Mutating a Nanobody Against a DUF1064 Domain-Containing Protein

A tryptophan on a β-strand marks this site on the target, a DUF1064 domain-containing protein. Around it lie greasy side chains, an arginine and a glutamate. The structures and binding outcomes here all come from computation, and none has been measured.

Target: MNATEAKFANYLRGLEITGEILWWRHEGIKLQLADNTTLNVDFNVMYADGLLVMIDVKGAKAIIEEDAKVKMKVAAEQFPFVFRYAFPRQKKDGGGWIIEEI

Starting nanobody: DVQLVESGGGLVQPGGSLRLSCAYSGSISSKYIIDWYRQAPGKERELVAGIFVFGRNYADSTNYADSVKGRFTISRDSAKNTVYLQMNSLKPEDTAVYYCNAIVFRNRRRSDYWGQGTQVTVSS

A model of the two together, with the target as the first chain:
Amino acid sequence: MNATEAKFANYLRGLEITGEILWWRHEGIKLQLADNTTLNVDFNVMYADGLLVMIDVKGAKAIIEEDAKVKMKVAAEQFPFVFRYAFPRQKKDGGGWIIEEI
Amino acid sequence: DVQLVESGGGLVQPGGSLRLSCAYSGSISSKYIIDWYRQAPGKERELVAGIFVFGRNYADSTNYADSVKGRFTISRDSAKNTVYLQMNSLKPEDTAVYYCNAIVFRNRRRSDYWGQGTQVTVSS
Repeated sequence: MNATEAKFANYLRGLEITGEILWWRHEGIKLQLADNTTLNVDFNVMYADGLLVMIDVKGAKAIIEEDAKVKMKVAAEQFPFVFRYAFPRQKKDGGGWIIEEI
Repeated sequence: DVQLVESGGGLVQPGGSLRLSCAYSGSISSKYIIDWYRQAPGKERELVAGIFVFGRNYADSTNYADSVKGRFTISRDSAKNTVYLQMNSLKPEDTAVYYCNAIVFRNRRRSDYWGQGTQVTVSS
């Protein structure tokens, strides 16, 4: 777990304490997309409404690579899960996290 | 309510194998998690392996602690309401009480259920 992921894990712990999420795990679900092709999303999160969300954490929006986008889009079409990216909001803009749906 | 009963523990030599069973009673939700934890004396309980069940149209997803990857396999028999932990190439550091845990999501709430545990001892 890198430093950015560790900060996101702390953010998730806060959401768990408030009851917004019920469960989370770092890299706890590996998805089979095709023969010899898997996707291991950084975080798996169960929201209180029963929504299972796969969240990939990036240091910035500009870093998201095209092949990573393709795997996430393919997974979103095959599985009944919600897929999102998370990246840090700059401190000058209030900090926290920006969450974007695929 | 859900009740969990572990079985299959025992004494085994290093390099040996055991298969643990976690039988659960009652009907649980269509989405649930069965985890195996272990606790050695004087240590904190640690996650060993888990299986996430998504429903009948989707394959289960499994995960493992790094210390057991390639040696342990978690699997499920839905007809018997049982989750298995196949433990191969056992080492003395695998000695612990093994617990199964069920996490059930219902009515905007999470419920955790725990078994009583089964002892695994790996010794010459």

Residues are numbered sequentially along each chain, not by an antibody scheme. Each round mutates the baseline, the best nanobody so far, and is judged against it.

1. We begin with K31I and I33P in CDR1 and F52M in CDR2. Lys31 grazes target Gly50, Ile33 rests on target Trp23, and Phe52 covers target Trp23, Ile29 and Leu52. Basically, the trio pushes predicted binding upward and becomes the baseline. Ile31 brushes target Met46, Leu52 and Phe81, Pro33 keeps Trp23, and Met52 keeps Trp23 and Ile29. Greasy surroundings may suit isoleucine better than lysine, though no one mutation can be credited.

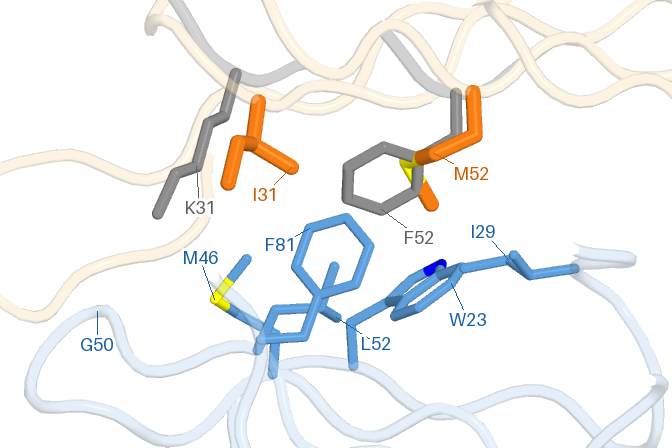
F52M and K31I near target Trp23, Ile29, Met46 and Leu52, with old side chains gray, new ones orange and the target blue. Each close-up shows one of several predicted models, with close polar atoms joined by dashes; the text goes by what most predictions agree on, which may be fewer bonds.

2. R110S changes a CDR3 arginine that forms a salt bridge with target Glu16 and both packs on target Leu22 and hydrogen-bonds to its backbone. In simulations, the variant is predicted to bind far less favorably than the baseline. No reliable pose emerges, probably because short, neutral serine cannot replace arginine's reach or charge.

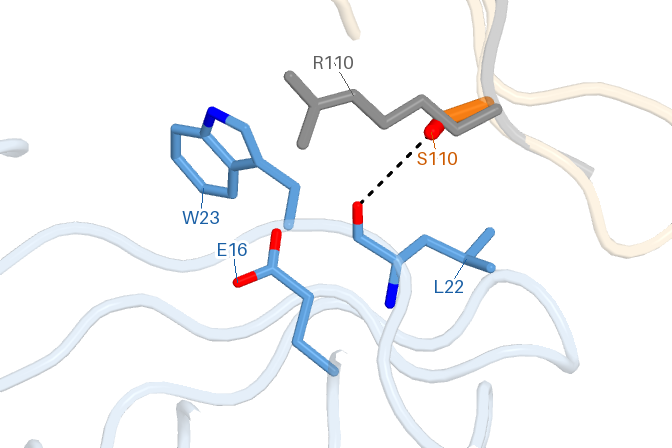
R110S beside target Glu16, Leu22 and Trp23.

3. This round combines Y58W, F105A and R108I. In CDR2, Tyr58 lies on target Phe79 and Pro80. In CDR3, Phe105 sits against target Leu22, Trp23 and Met46, and Arg108 against target Ala48. The sequence is predicted to bind much more loosely, without a dependable pose. Losing the Phe105 ring is a plausible cause, but its effect is not isolated.

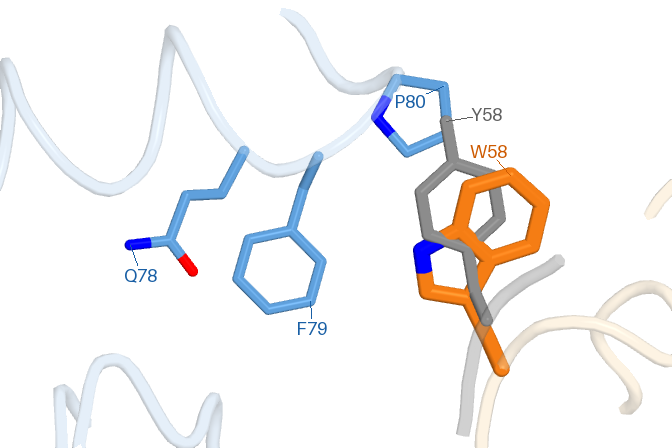
Y58W beside target Gln78, Phe79 and Pro80.

4. P33V replaces the proline on target Trp23. In silico, it should lower affinity sharply. Val33 still meets Trp23. Elsewhere, binder Ser61 gains a hydrogen bond to the target Gly28 backbone and Arg108 reaches target Asp49, while Phe54 leaves target Leu31. These shifts hardly explain the drop; perhaps proline's ring holds CDR1 in a useful shape.

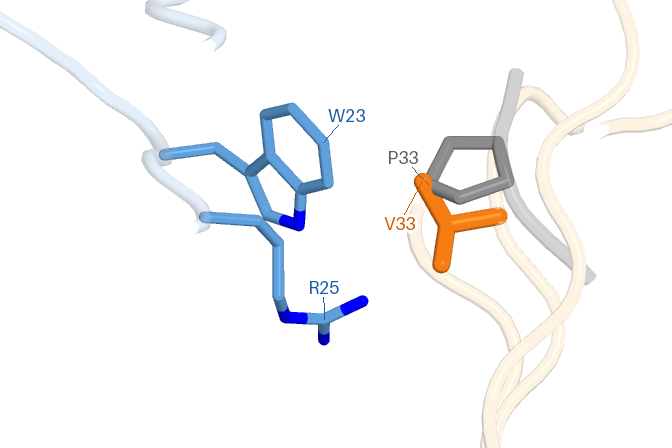
P33V beside target Trp23 and Arg25.

5. F54L alters a CDR2 ring touching target Ile29, Leu31, Leu52 and Phe81. The mutation pushes predicted binding upward and joins the baseline. Leu54 keeps only Ile29 and Phe81, while binder Met52 picks up target Leu52. A smaller hydrophobic side chain may let the loop settle more comfortably, even though it touches less.

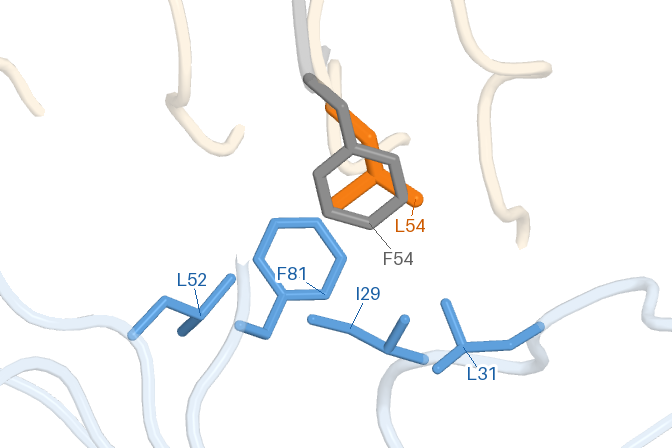
F54L among target Ile29, Leu31, Leu52 and Phe81.

6. Next come L54M, R108Y and R110Y. Leu54 contacts target Ile29 and Phe81, Arg108 target Ala48, and Arg110 target Glu16 and Leu22. The simulated variant is expected to bind far less favorably than the baseline and finds no convincing pose. Tyrosine cannot form the Glu16 salt bridge, which makes R110Y a suspect.

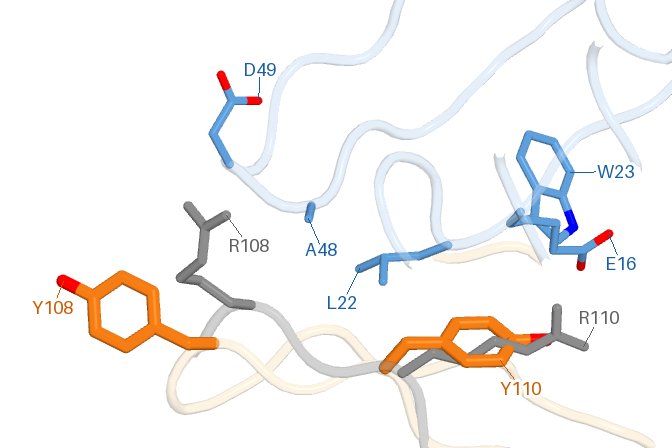
R110Y and R108Y, overlaid on the baseline pose, near target Glu16, Leu22 and Ala48.

7. R56K swaps a CDR2 arginine that has no steady hold on the target. The sequence is expected to bind about as tightly as before, so the baseline stands. Lys56 makes no lasting contact either, and binder Met52 slips off target Leu52. Keeping the charge at an uninvolved position probably changes little.

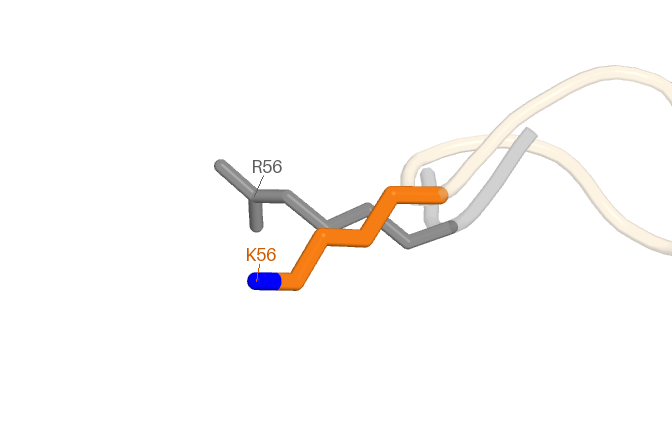
R56K, with no target residue close enough to show.

8. L54M and R108Y return, now with R109Y. Leu54 lies on target Ile29 and Phe81, Arg108 on target Ala48, and Arg109 skims target Leu22. In silico, the set should lower affinity. Met54 and Tyr109 keep the old contacts, and Tyr108 adds packing on target Asp49 and a backbone hydrogen bond with Ala48. Binder Tyr58 and Asn63 also gain contacts, while Met52 loses one, so the contacts leave the decline unexplained. Unlike round 6, this variant retains Arg110 and a pose, which again points to that position.

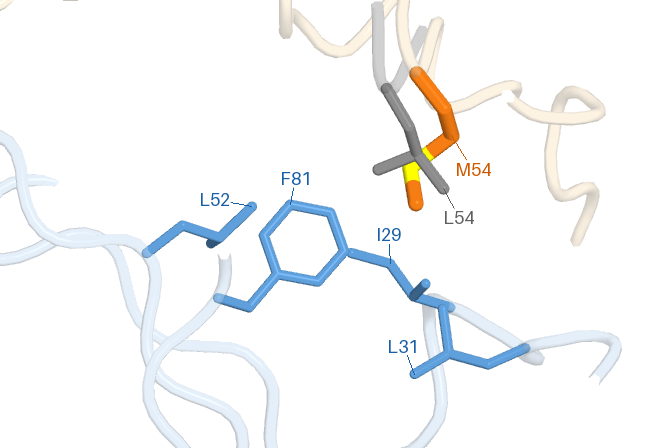
L54M among target Ile29, Leu31, Leu52 and Phe81.

9. P33I restores the starting residue where proline meets target Trp23. Basically, it pushes computed binding downward. Ile33 packs on the same tryptophan, so contacts offer no explanation. Two β-branched residues now trail proline, suggesting that backbone shape matters here.

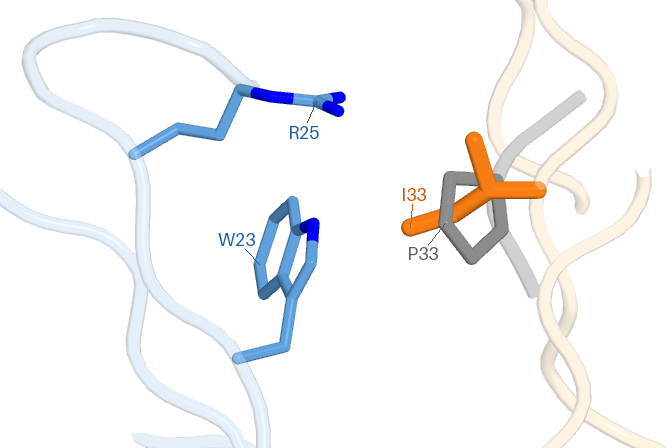
P33I beside target Trp23 and Arg25.

10. S111Y enlarges a CDR3 serine with no regular target partner. In simulations, the variant is predicted to bind about as favorably as the baseline and is not kept. Tyr111 finds no partner, and binder Met52 loses target Leu52. The ring presumably has nothing within reach to pack against.

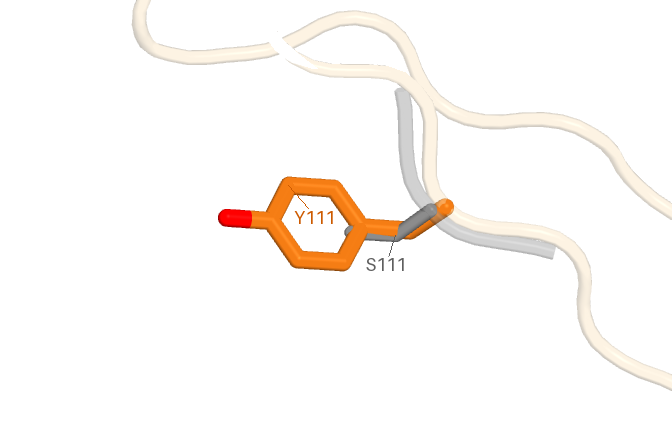
S111Y, with no target residue near enough to draw.

11. D35F, L54G and F105S come together. Asp35 in CDR1 forms a salt bridge with target Arg25, Leu54 touches target Ile29 and Phe81, and Phe105 covers target Leu22, Trp23 and Met46. The sequence is predicted to bind far more loosely and has no trustworthy pose. It gives up a charge pair and two hydrophobic side chains, and any of these losses could be responsible.

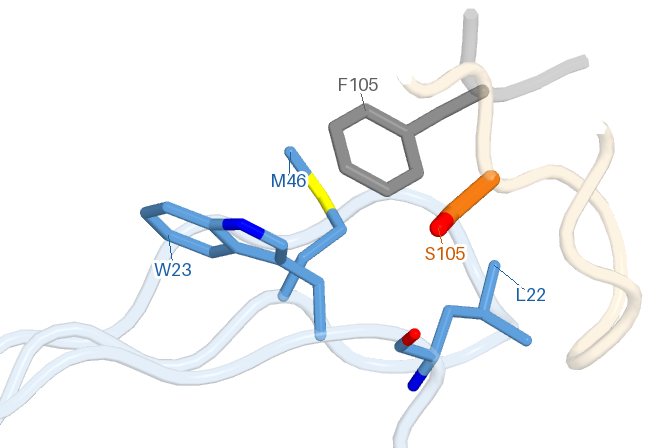
F105S, overlaid on the baseline pose, near target Leu22, Trp23 and Met46.

12. Here we try Y58G, F105Y and R110K. Tyr58 rests on target Phe79 and Pro80, Phe105 on the patch around target Trp23, and Arg110 engages target Glu16 and Leu22. In silico, affinity should fall steeply. No pose is well supported. Glycine strips away a ring, tyrosine adds a polar hydroxyl and lysine shortens a charged arm, but their effects cannot be separated here.

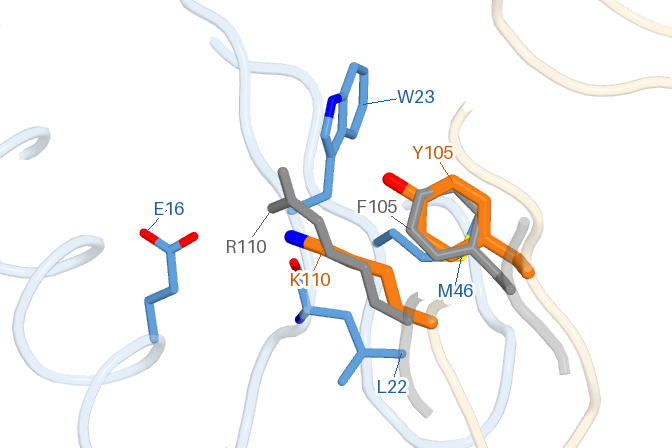
F105Y and R110K, overlaid on the baseline pose, near target Glu16, Leu22, Trp23 and Met46.

13. This round makes I31T, P33I and M52F. Ile31 lightly touches target Met46, Leu52 and Phe81, Pro33 meets target Trp23, and Met52 spans target Trp23, Ile29 and Leu52. Together the mutations push predicted binding far downward. Thr31 has no steady contact, Ile33 and Phe52 keep their predecessors' partners, and binder Arg108 gains target Asp49. P33I alone costs less, so the other mutations probably add to the loss.

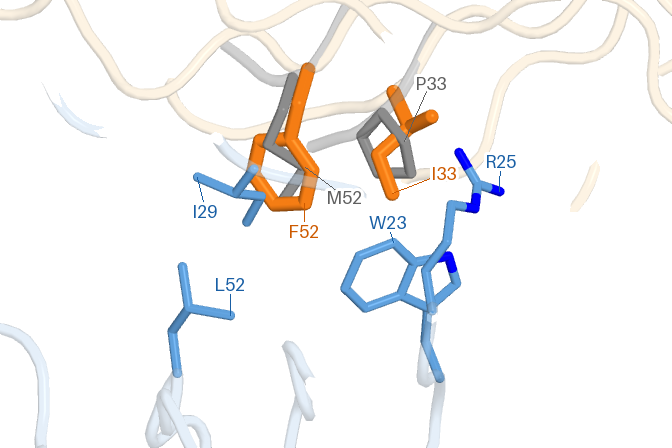
M52F and P33I near target Trp23, Arg25, Ile29 and Leu52.

14. Now we combine Y32F, R56K and R110K. Tyr32 in CDR1 and Arg56 lack steady target contacts, while Arg110 holds target Glu16 and Leu22. In simulations, the variant is predicted to bind more favorably and becomes the baseline. Lys110 preserves the salt bridge, backbone hydrogen bond and packing, so lysine appears able to do arginine's job. Phe32 and Lys56 remain uninvolved, and binder Met52 and Asn63 lose contacts with target Leu52 and Gly28, respectively. The contacts do not reveal where the gain comes from.

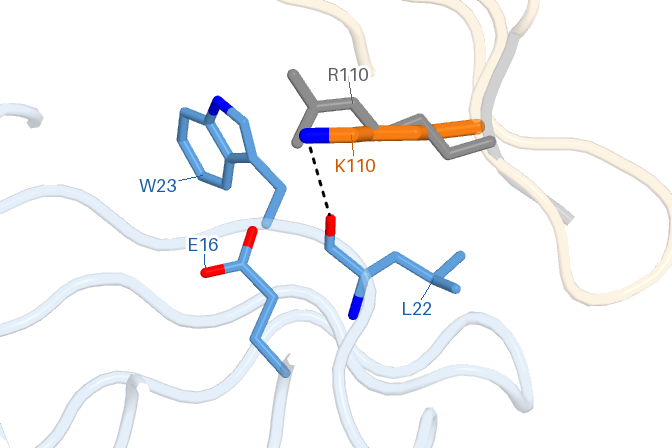
R110K beside target Glu16, Leu22 and Trp23.

15. I31L, Y58P and I103T follow. Ile31 brushes target Met46, Leu52 and Phe81, Tyr58 packs on target Phe79 and Pro80, and Ile103 in CDR3 grazes target Trp23. The sequence is modelled as binding much more loosely, with no credible pose. Y58P removes the firmest of these contacts and constrains the backbone, so it may contribute.

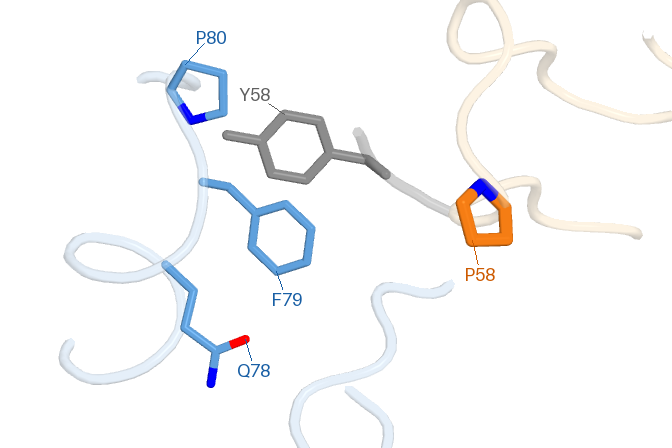
Y58P, overlaid on the baseline pose, near target Gln78, Phe79 and Pro80.

16. L54R replaces the leucine against target Ile29 and Phe81. In silico, it should lower affinity greatly. The complex has no reliable pose, likely because this greasy patch poorly accommodates a charged group.

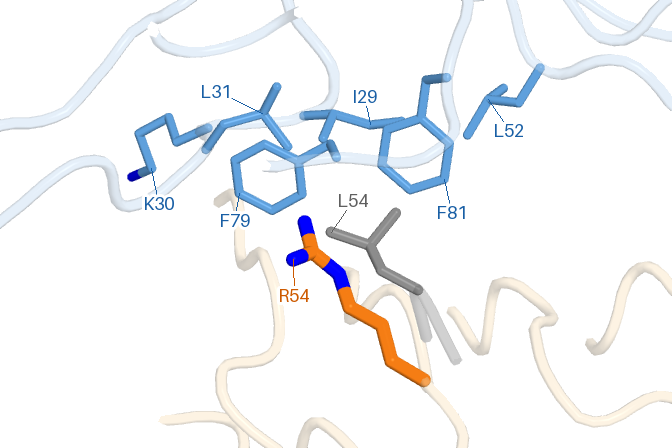
L54R, overlaid on the baseline pose, near target Ile29, Leu31, Leu52 and Phe81.

17. F105Y adds a hydroxyl to the ring on target Leu22, Trp23 and Met46. Basically, it pushes predicted binding far downward. Tyr105 keeps Leu22 and Met46 but trades Trp23 for target Gly50, and binder Thr62 loses its backbone hydrogen bond to target Lys30. The hydroxyl seems to displace the ring from a snug hydrophobic seat, which could also account for round 12.

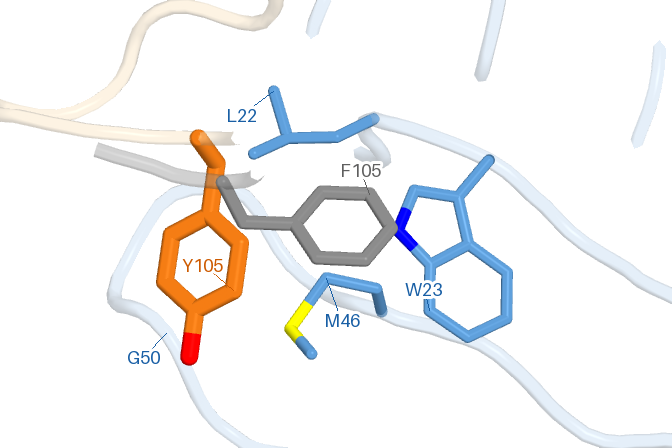
F105Y among target Leu22, Trp23, Met46 and Gly50.

18. Y58M, I103V and F105R are made together. Tyr58 contacts target Phe79 and Pro80, Ile103 skims target Trp23, and Phe105 lies on target Leu22, Trp23 and Met46. The simulated variant is expected to bind far less favorably than the baseline, and its pose is uncertain. Arginine is probably ill suited to the greasy seat at 105, though the other mutations may share the cost.

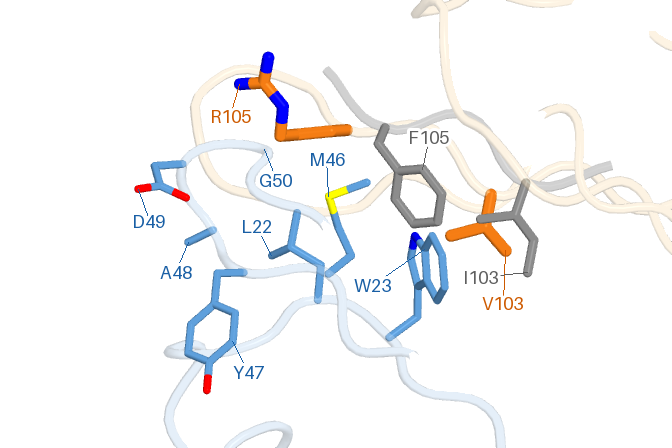
F105R and I103V near target Leu22, Trp23, Met46 and Ala48.

The best design comes from round 14 and carries K31I, Y32F, I33P, F52M, F54L, R56K and R110K. It is predicted to bind far better than the start, with a confidently modelled interface.

Final nanobody: DVQLVESGGGLVQPGGSLRLSCAYSGSISSIFPIDWYRQAPGKERELVAGIMVLGKNYADSTNYADSVKGRFTISRDSAKNTVYLQMNSLKPEDTAVYYCNAIVFRNRRKSDYWGQGTQVTVSS

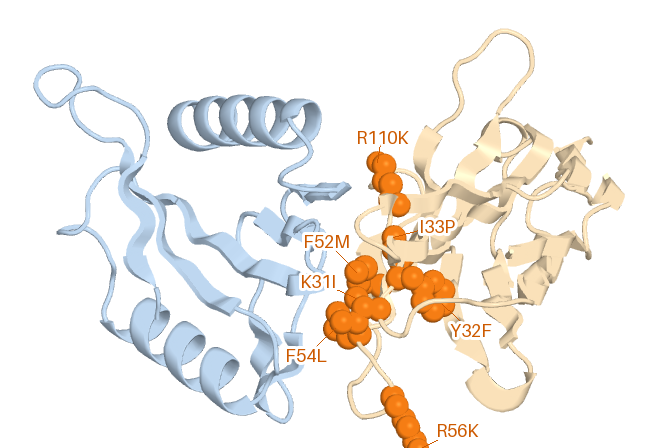
The final complex, with the target pale blue, the nanobody pale orange and side chains that differ from the start as orange spheres.

The predictions favor a binder that surrounds target Trp23 with nonpolar side chains: Pro33, Met52 and Phe105. Proline outperforms valine and isoleucine at 33, and even tyrosine is a costly substitute at 105. Against target Ile29 and Phe81, position 54 does best with leucine, less well with phenylalanine and poorly with arginine.

They also favor a long, positive side chain at 110, lysine or arginine, to reach target Glu16 and Leu22. Asp35 pairs with target Arg25, Tyr58 covers target Phe79 and Pro80, and Arg108 rests on target Ala48; these seem worth keeping, although none is tested alone. Framework residues Ser61 and Thr62 add hydrogen bonds with target Lys30. Avoid polar groups at 54 and 105, loss of the charge at 110, and the assumption that more contacts mean tighter predicted binding.